# Changes to a minibinder against a PD-(D/E)XK domain protein

The target is a PD-(D/E)XK endonuclease-like domain-containing protein from Actinomycetota.

Target sequence: MTSAVYQTPVTLSPSRISNFRTCPLQFRFASIEKLPQPPQIHLVKGNFVHRVLELLLGNEPEHRTVEAARQAFDKTRAEYEPSARFKALGLSPDASEAFFKDSRELVNGYYRMENPRNAKIIGLELRLDSDFGKFKLGGIIDRLEYNEKNELVVSDYKTGKVPDARFGANKMDNMHIYASLCLRERGELPKRLRLMYLKSSTPIEVEVTPESNAACESAAIETFDQIDASCQSGQFATKKSGLCNFCAYKQWCPEFGGDDSLAKIEAPNIYPTFERD

Starting binder sequence: MAVYKATDAKGKERFFLIDGDNLRYNADGDDDLARLRSALRDFAKSKGLEIPMSNPTIPELFSFLGEELDEDEALELVQAIAKRFGATLEQL

Backbone model:
Amino acid sequence: MTSAVYQTPVTLSPSRISNFRTCPLQFRFASIEKLPQPPQIHLVKGNFVHRVLELLLGNEPEHRTVEAARQAFDKTRAEYEPSARFKALGLSPDASEAFFKDSRELVNGYYRMENPRNAKIIGLELRLDSDFGKFKLGGIIDRLEYNEKNELVVSDYKTGKVPDARFGANKMDNMHIYASLCLRERGELPKRLRLMYLKSSTPIEVEVTPESNAACESAAIETFDQIDASCQSGQFATKKSGLCNFCAYKQWCPEFGGDDSLAKIEAPNIYPTFERD
Amino acid sequence: MAVYKATDAKGKERFFLIDGDNLRYNADGDDDLARLRSALRDFAKSKGLEIPMSNPTIPELFSFLGEELDEDEALELVQAIAKRFGATLEQL
């Protein structure tokens, strides 16, 4: 009889897979032990803008007007300002107004990319989960749609600028997981993956092929096997890199003289805790 | 994505992350926040950027600049900060 030190997660997501690949110990803290970490302005702003666009595009095409966008924005602002996550940012009044001004400019940037009345929406914030046998792979797709050529497209809004190739990692890896989920759950492999960079009004697209889908699925299964092995043994490797200087859990990392057993006790006393959604 | 370390003559280390619009700063221990703030404001001015906050925190300044600067300009900012602190800069 073999006892697991940690219970292996039954469900993985693109972010959980990415976290483990970045650092297994960080994955243990964030995904297994679910320790809190400080909120980040750009992430909260991203969530805010995604919600505005979800509300706008949830209207029938003829009702996706500039006025509807303003209403969606005002409604989302009314939801966010009192929320614990937004308050935890600790923004000064001027910084809070700058946050919403910039968010409005991002929504305006969206309008320069397309006319929302023309978007053939299949799903917004669409949850898909697929059974891979040993685990379920799941995620939430910002937008699933048909383009002008009637091709199925997975689209994701990005509130930042287009990464320079010299600085950027391939941002499409997580998007390939969504294509696999679409195939398994809807029976149709998306033809394209599309990142919509709102600030510069710039789309980046790649084609999906049976080969890229198969590679993505194999990599996800391999990562799950590694997660499972770590959960069984209790051994979560550290992965020292420059990113460690921005890790919320650095103070408990053995690579930096920390005691990883203390993170569960101490992190809730340092970082804000939010209601789970 | 790029991470930089600036080390000044006293061995103080300052870290910068450039990942698209995600421009982040961290330093262990005591830090000269007044000089850092001055460097950030001077750089924004040199790029013709108006900071919309009257008394921003350091995270608010980096968030604003990360959104306004492209990655080449963000590296220029990191270099300017390193110069302001008399620090040697290396990419990690």

Every structure and binding outcome here is a computed prediction, not a measurement.

1. We begin with the starting binder as the template and make R24P/E60Q/D72E, and predicted binding is greatly reduced. In the template, binder Arg24 lies against target Phe246, binder Glu60 hydrogen-bonds to the backbone of target Ser92, and binder Asp72 forms a salt bridge with target Arg166. The variant cannot be placed reliably, so we have no new contacts to inspect. Proline lacks a backbone NH and may disrupt the binder's third strand, but the changes cannot be separated.

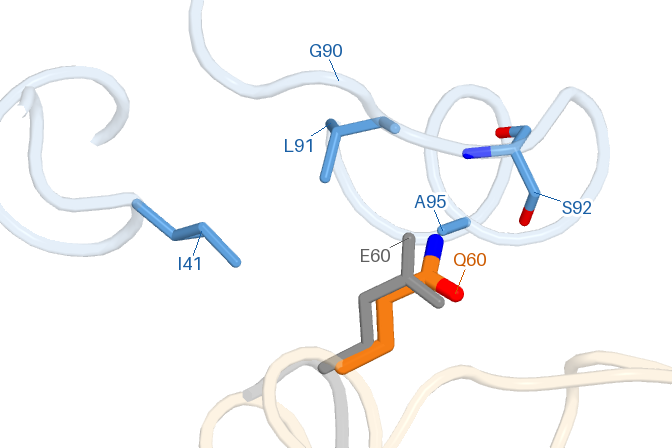
E60Q, with the variant laid onto the template's pose, showing the old side chain in gray, the new one in orange, and target residues including Leu91, Ser92 and Ala95 in blue. Each close-up shows one of several predicted models, with close polar atoms joined by dashes; the text follows the consensus of the predictions, so the two can differ.

2. R24S/N26W, also made on the starting binder, is predicted to be strongly deleterious. Both original side chains project from the third strand onto target Phe246, and binder Asn26 hydrogen-bonds to the backbone of target Asn245. No dependable complex emerges for the variant. Shrinking one side chain while greatly enlarging its neighbor may spoil the surface that receives the target's aromatic ring.

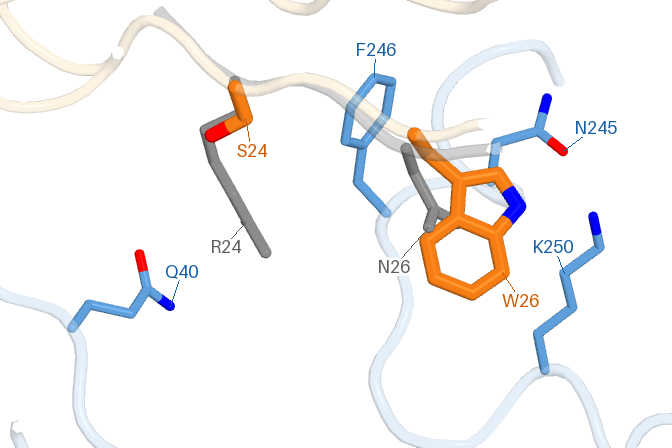
R24S/N26W with target Gln40, Asn245, Phe246 and Lys250.

3. With A2T/R24Q/E60S, predicted affinity decreases. Binder Thr2 touches target Phe167 as alanine does, and binder Gln24 stays against target Phe246 while adding a hydrogen bond to target Gln40. In the binder's second helix, however, Ser60 only grazes target Ile41, Leu91 and Ala95, and the hydrogen bond to target Ser92 is gone. Serine is probably too short to do glutamate's job, though that change is not tested alone.

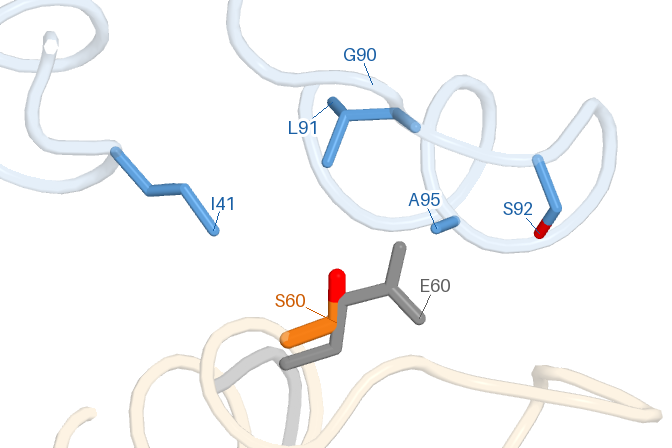
E60S with target Ile41, Leu91, Ser92 and Ala95.

4. The M53F/E71A variant is a poorer predicted binder. In a binder loop, Phe53 keeps methionine's contacts with target Asp94 and Ala95 and also reaches Ala98, but binder Pro52, Glu60 and Ser63 each lose some packing. In the third helix, binder Ala71 gives up glutamate's hydrogen bond to the backbone of target Asp164 and its contact with target Phe167. Either crowding by the ring or the loss of that anchor could be responsible.

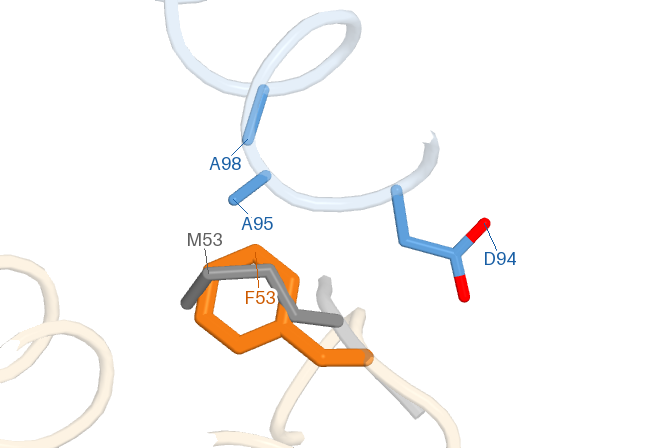
M53F with target Asp94, Ala95 and Ala98.

5. The single change D21L is predicted to impair binding. This binder loop position rests against target Gly160 with either side chain, while elsewhere binder Glu67 loses its packing against target Lys45. The contacts explain little here. One possibility is that a small acid suits the nearby target lysines better than a hydrophobic leucine does.

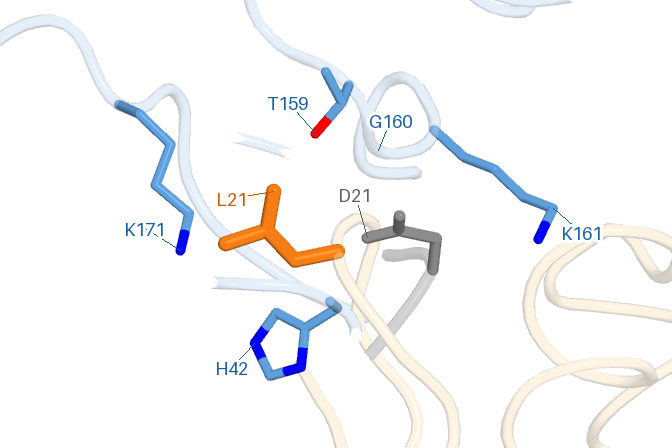
D21L with target Thr159, Gly160, Lys161 and Lys171.

6. With R24Q/D72E, predicted binding is improved. Binder Gln24 again keeps the contact with target Phe246 and adds a hydrogen bond to target Gln40. In the third helix, binder Glu72 retains the salt bridge to target Arg166 and, in this model, avoids aspartate's close approach to the like-charged target Asp164. Binder Glu67 also gains a salt bridge to target Lys199. Both changes could contribute, and the result hints that Gln24 is not the problem in variant 3. This variant becomes the template.

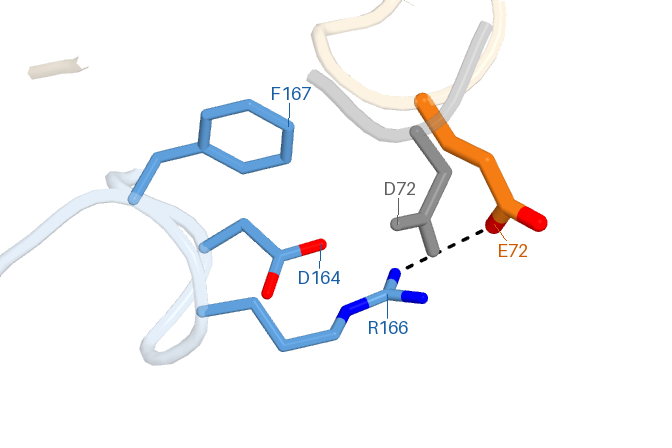
D72E with target Asp164, Arg166 and Phe167.

7. For E60K/S63Q/G66T, all in the second helix, predicted affinity decreases sharply. In the template, binder Glu60 hydrogen-bonds to target Ser92, binder Ser63 brushes target Ile41, and the backbone of binder Gly66 hydrogen-bonds to target Lys161. The variant's placement is uncertain. Lysine cannot accept hydrogen bonds as glutamate does, and the other two changes add bulk where there may be little room.

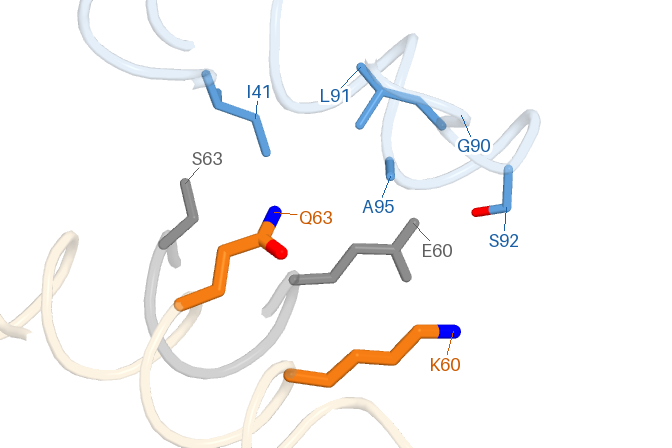
E60K/S63Q with target Ile41, Leu91, Ser92 and Ala95.

8. D21A/M53L/E60V gives a much poorer predicted binder. The original residues touch separate spots: binder Asp21 meets target Gly160, binder Met53 meets target Asp94 and Ala95, and binder Glu60 meets target Ser92 and Ala95. There is no trustworthy arrangement to compare them with. Valine's side chain cannot hydrogen-bond and is poorly suited to a helix, but any of the changes could contribute.

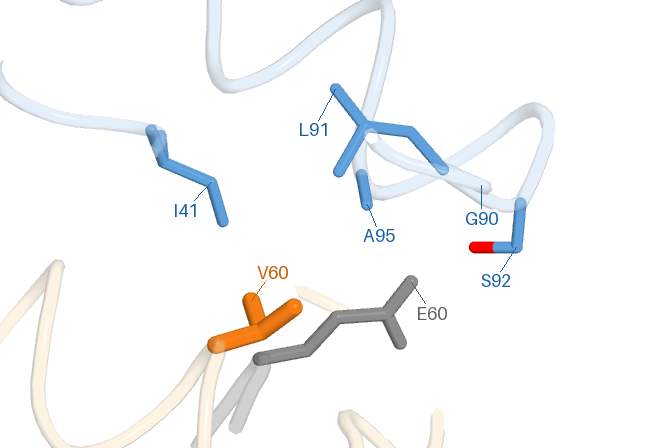
E60V with target Ile41, Leu91, Ser92 and Ala95.

9. The loop changes D21P/L69R are predicted to impair binding severely. In the template, binder Asp21 sits against target Gly160, and the backbone of binder Leu69 hydrogen-bonds to target Lys161. The variant finds no well-defined position on the target. Removing an acid and adding a base near that lysine may be unfavorable, and proline may also distort its loop.

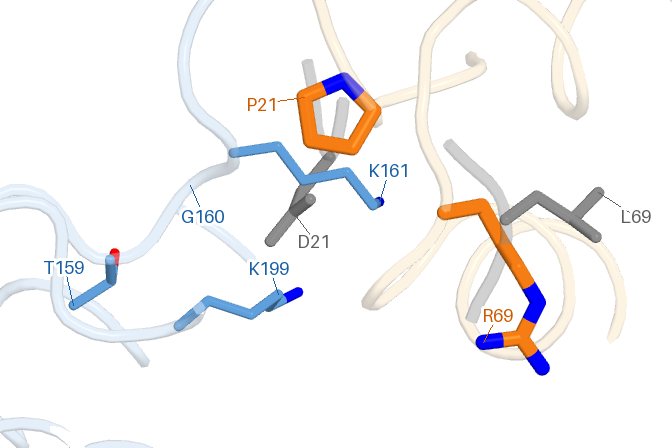
D21P/L69R, with the variant laid onto the template's pose, beside target Thr159, Gly160, Lys161 and Lys199.

10. E67N, in the second helix, is predicted to be beneficial. Binder Glu67 forms salt bridges with target Lys45 and Lys199, but it also presses a negative charge against target Asp102. Neutral Asn67 gives up the salt bridges and hydrogen-bonds to target Asp102 and Lys199, while its backbone gains a bond to target Lys161. Because this change comes alone, it earns the credit, and replacing repulsion with hydrogen bonding is the likely reason. The template now includes Asn67.

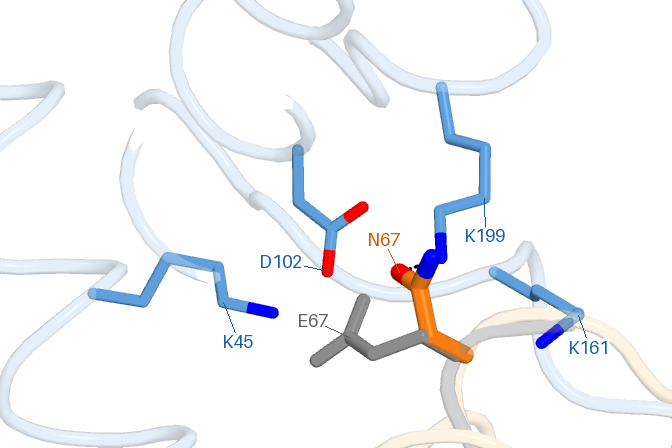
E67N with target Lys45, Asp102, Lys161 and Lys199.

11. With M53D, predicted binding is reduced. Binder Asp53 gains a hydrogen bond to target Ser92, but it loses methionine's contact with target Ala95 and brings a negative charge up to target Asp94. The neighboring binder Ser54 loses its hydrogen bonds to that same aspartate. This looks like the previous lesson in reverse, with one acid facing another and unsettling the loop.

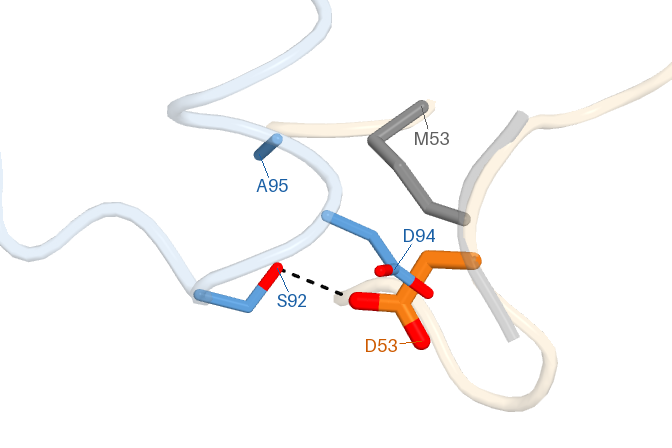
M53D with target Ser92, Asp94 and Ala95.

12. The F15T/N22H/E68I variant is a far poorer predicted binder. On the second strand, binder Thr15 still touches target Asn245 and Phe246, and on the third, binder His22 adds a hydrogen bond to target His42. Binder Ile68 removes a like charge near target Asp102 but only skims target Lys161, which loses a salt bridge with binder Asp21. These contacts do not readily explain so large a drop, although threonine presumably covers much less of target Phe246 than phenylalanine does.

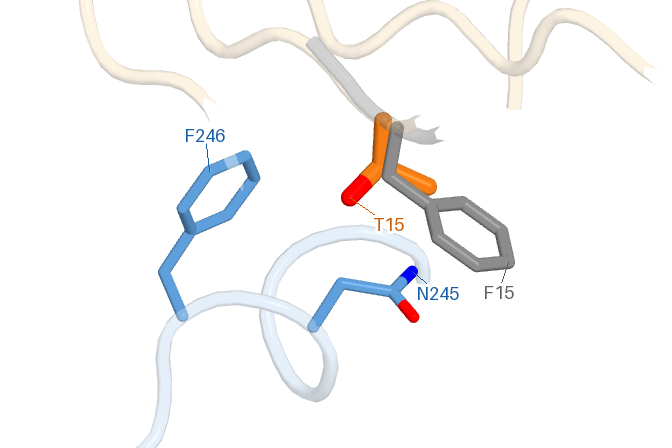
F15T with target Asn245 and Phe246.

13. I18R/Q24W/L92Q is predicted to be highly deleterious. In the template, binder Ile18 lies against target Phe167, binder Gln24 engages target Gln40 and Phe246, and the binder's terminal Leu92 covers target Gly242. The modeled complex is too uncertain to read. Two hydrophobic side chains become charged or polar and an amide becomes a bulky ring, so the fit around both target phenylalanines may suffer.

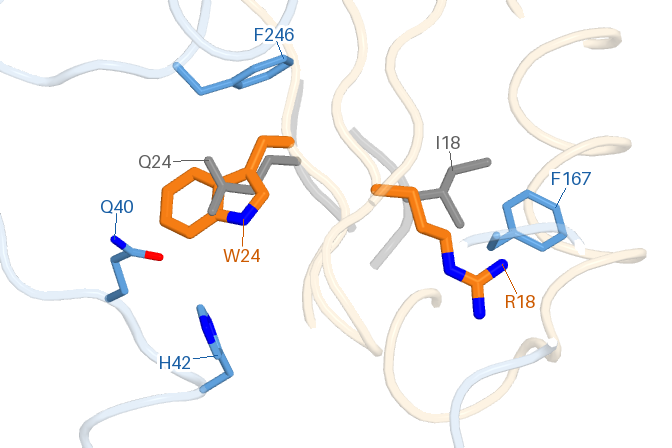
I18R/Q24W, with the variant laid onto the template's pose, beside target Gln40, His42, Phe167 and Phe246.

14. With N26S/R37K/N67I, predicted affinity increases. Binder Ser26 preserves asparagine's hydrogen bond to the backbone of target Asn245 and its contact with target Phe246. Binder position 37, in the first helix, makes no lasting target contact with either residue. Binder Ile67 trades hydrogen bonds for packing against target Lys45 and Lys199, plausibly along their hydrocarbon stems. Meanwhile, binder Asp21 exchanges its salt bridges to target Lys161 and Lys199 for a hydrogen bond to target Thr159, and binder Pro52 and Met53 reach target Ala98. No single change can be credited, and all three are kept.

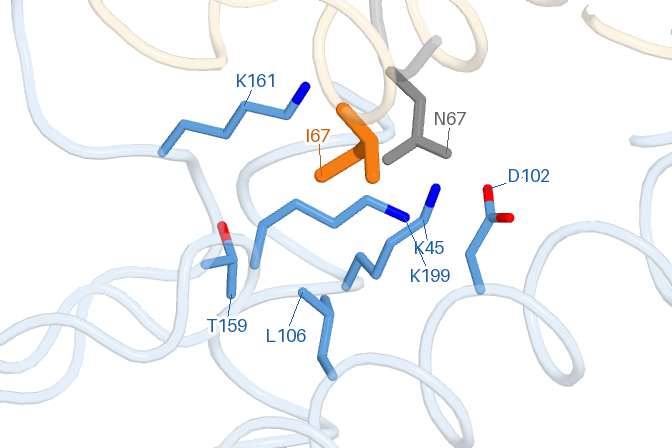
N67I with target Lys45, Asp102, Leu106 and Lys199.

The best design is variant 14, which carries R24Q/N26S/R37K/E67I/D72E relative to the start and is a far better predicted binder.

Final binder sequence: MAVYKATDAKGKERFFLIDGDNLQYSADGDDDLARLKSALRDFAKSKGLEIPMSNPTIPELFSFLGIELDEEEALELVQAIAKRFGATLEQL

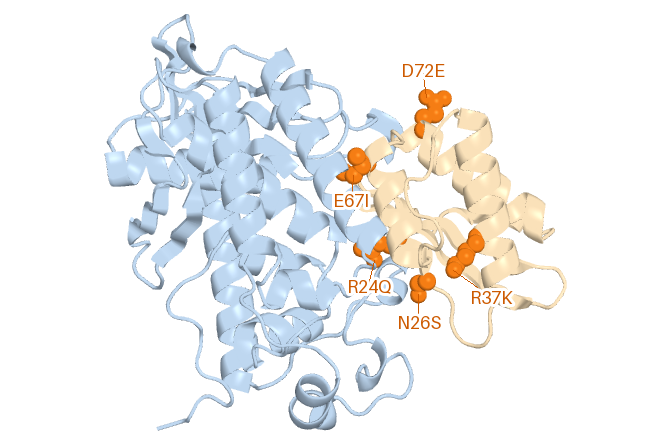
The whole final complex, with the target in pale blue, the binder in pale orange, and the side chains changed by R24Q/N26S/R37K/E67I/D72E as orange spheres.

So what does this target want from a binder? The predictions favor hydrophobic cover for two target rings: Phe246, met by binder Phe15 and Leu17, and Phe167, met by binder Ala2, Ile18 and Leu75. Binder Met1, Val3 and Leu92 extend that cover over target Gly242 and Leu243. Beside target Phe246, they favor polar side chains such as binder Gln24 and Ser26, which touch the ring while hydrogen-bonding nearby.

Around these patches, the predictions favor an uncharged residue at binder position 67, either asparagine or isoleucine, and methionine at 53. They also favor keeping the binder's well-placed acids: Asp21 by target Thr159 and Gly160, Glu60 reaching target Ser92, Glu71 at the backbone of target Asp164, and Glu72 paired with target Arg166. That last glutamate is close to target Asp164 in the final model, so relief of repulsion there is doubtful.

The clearest things to avoid, each supported by a single change, are an acid at binder position 53 or 67, where it faces a target aspartate, and leucine at 21. More tentatively, because these changes come in groups, the predictions disfavor replacing binder Glu60, putting proline at 21 or 24, putting tryptophan at 24 or 26, and making the hydrophobic positions 15, 18 and 92 polar.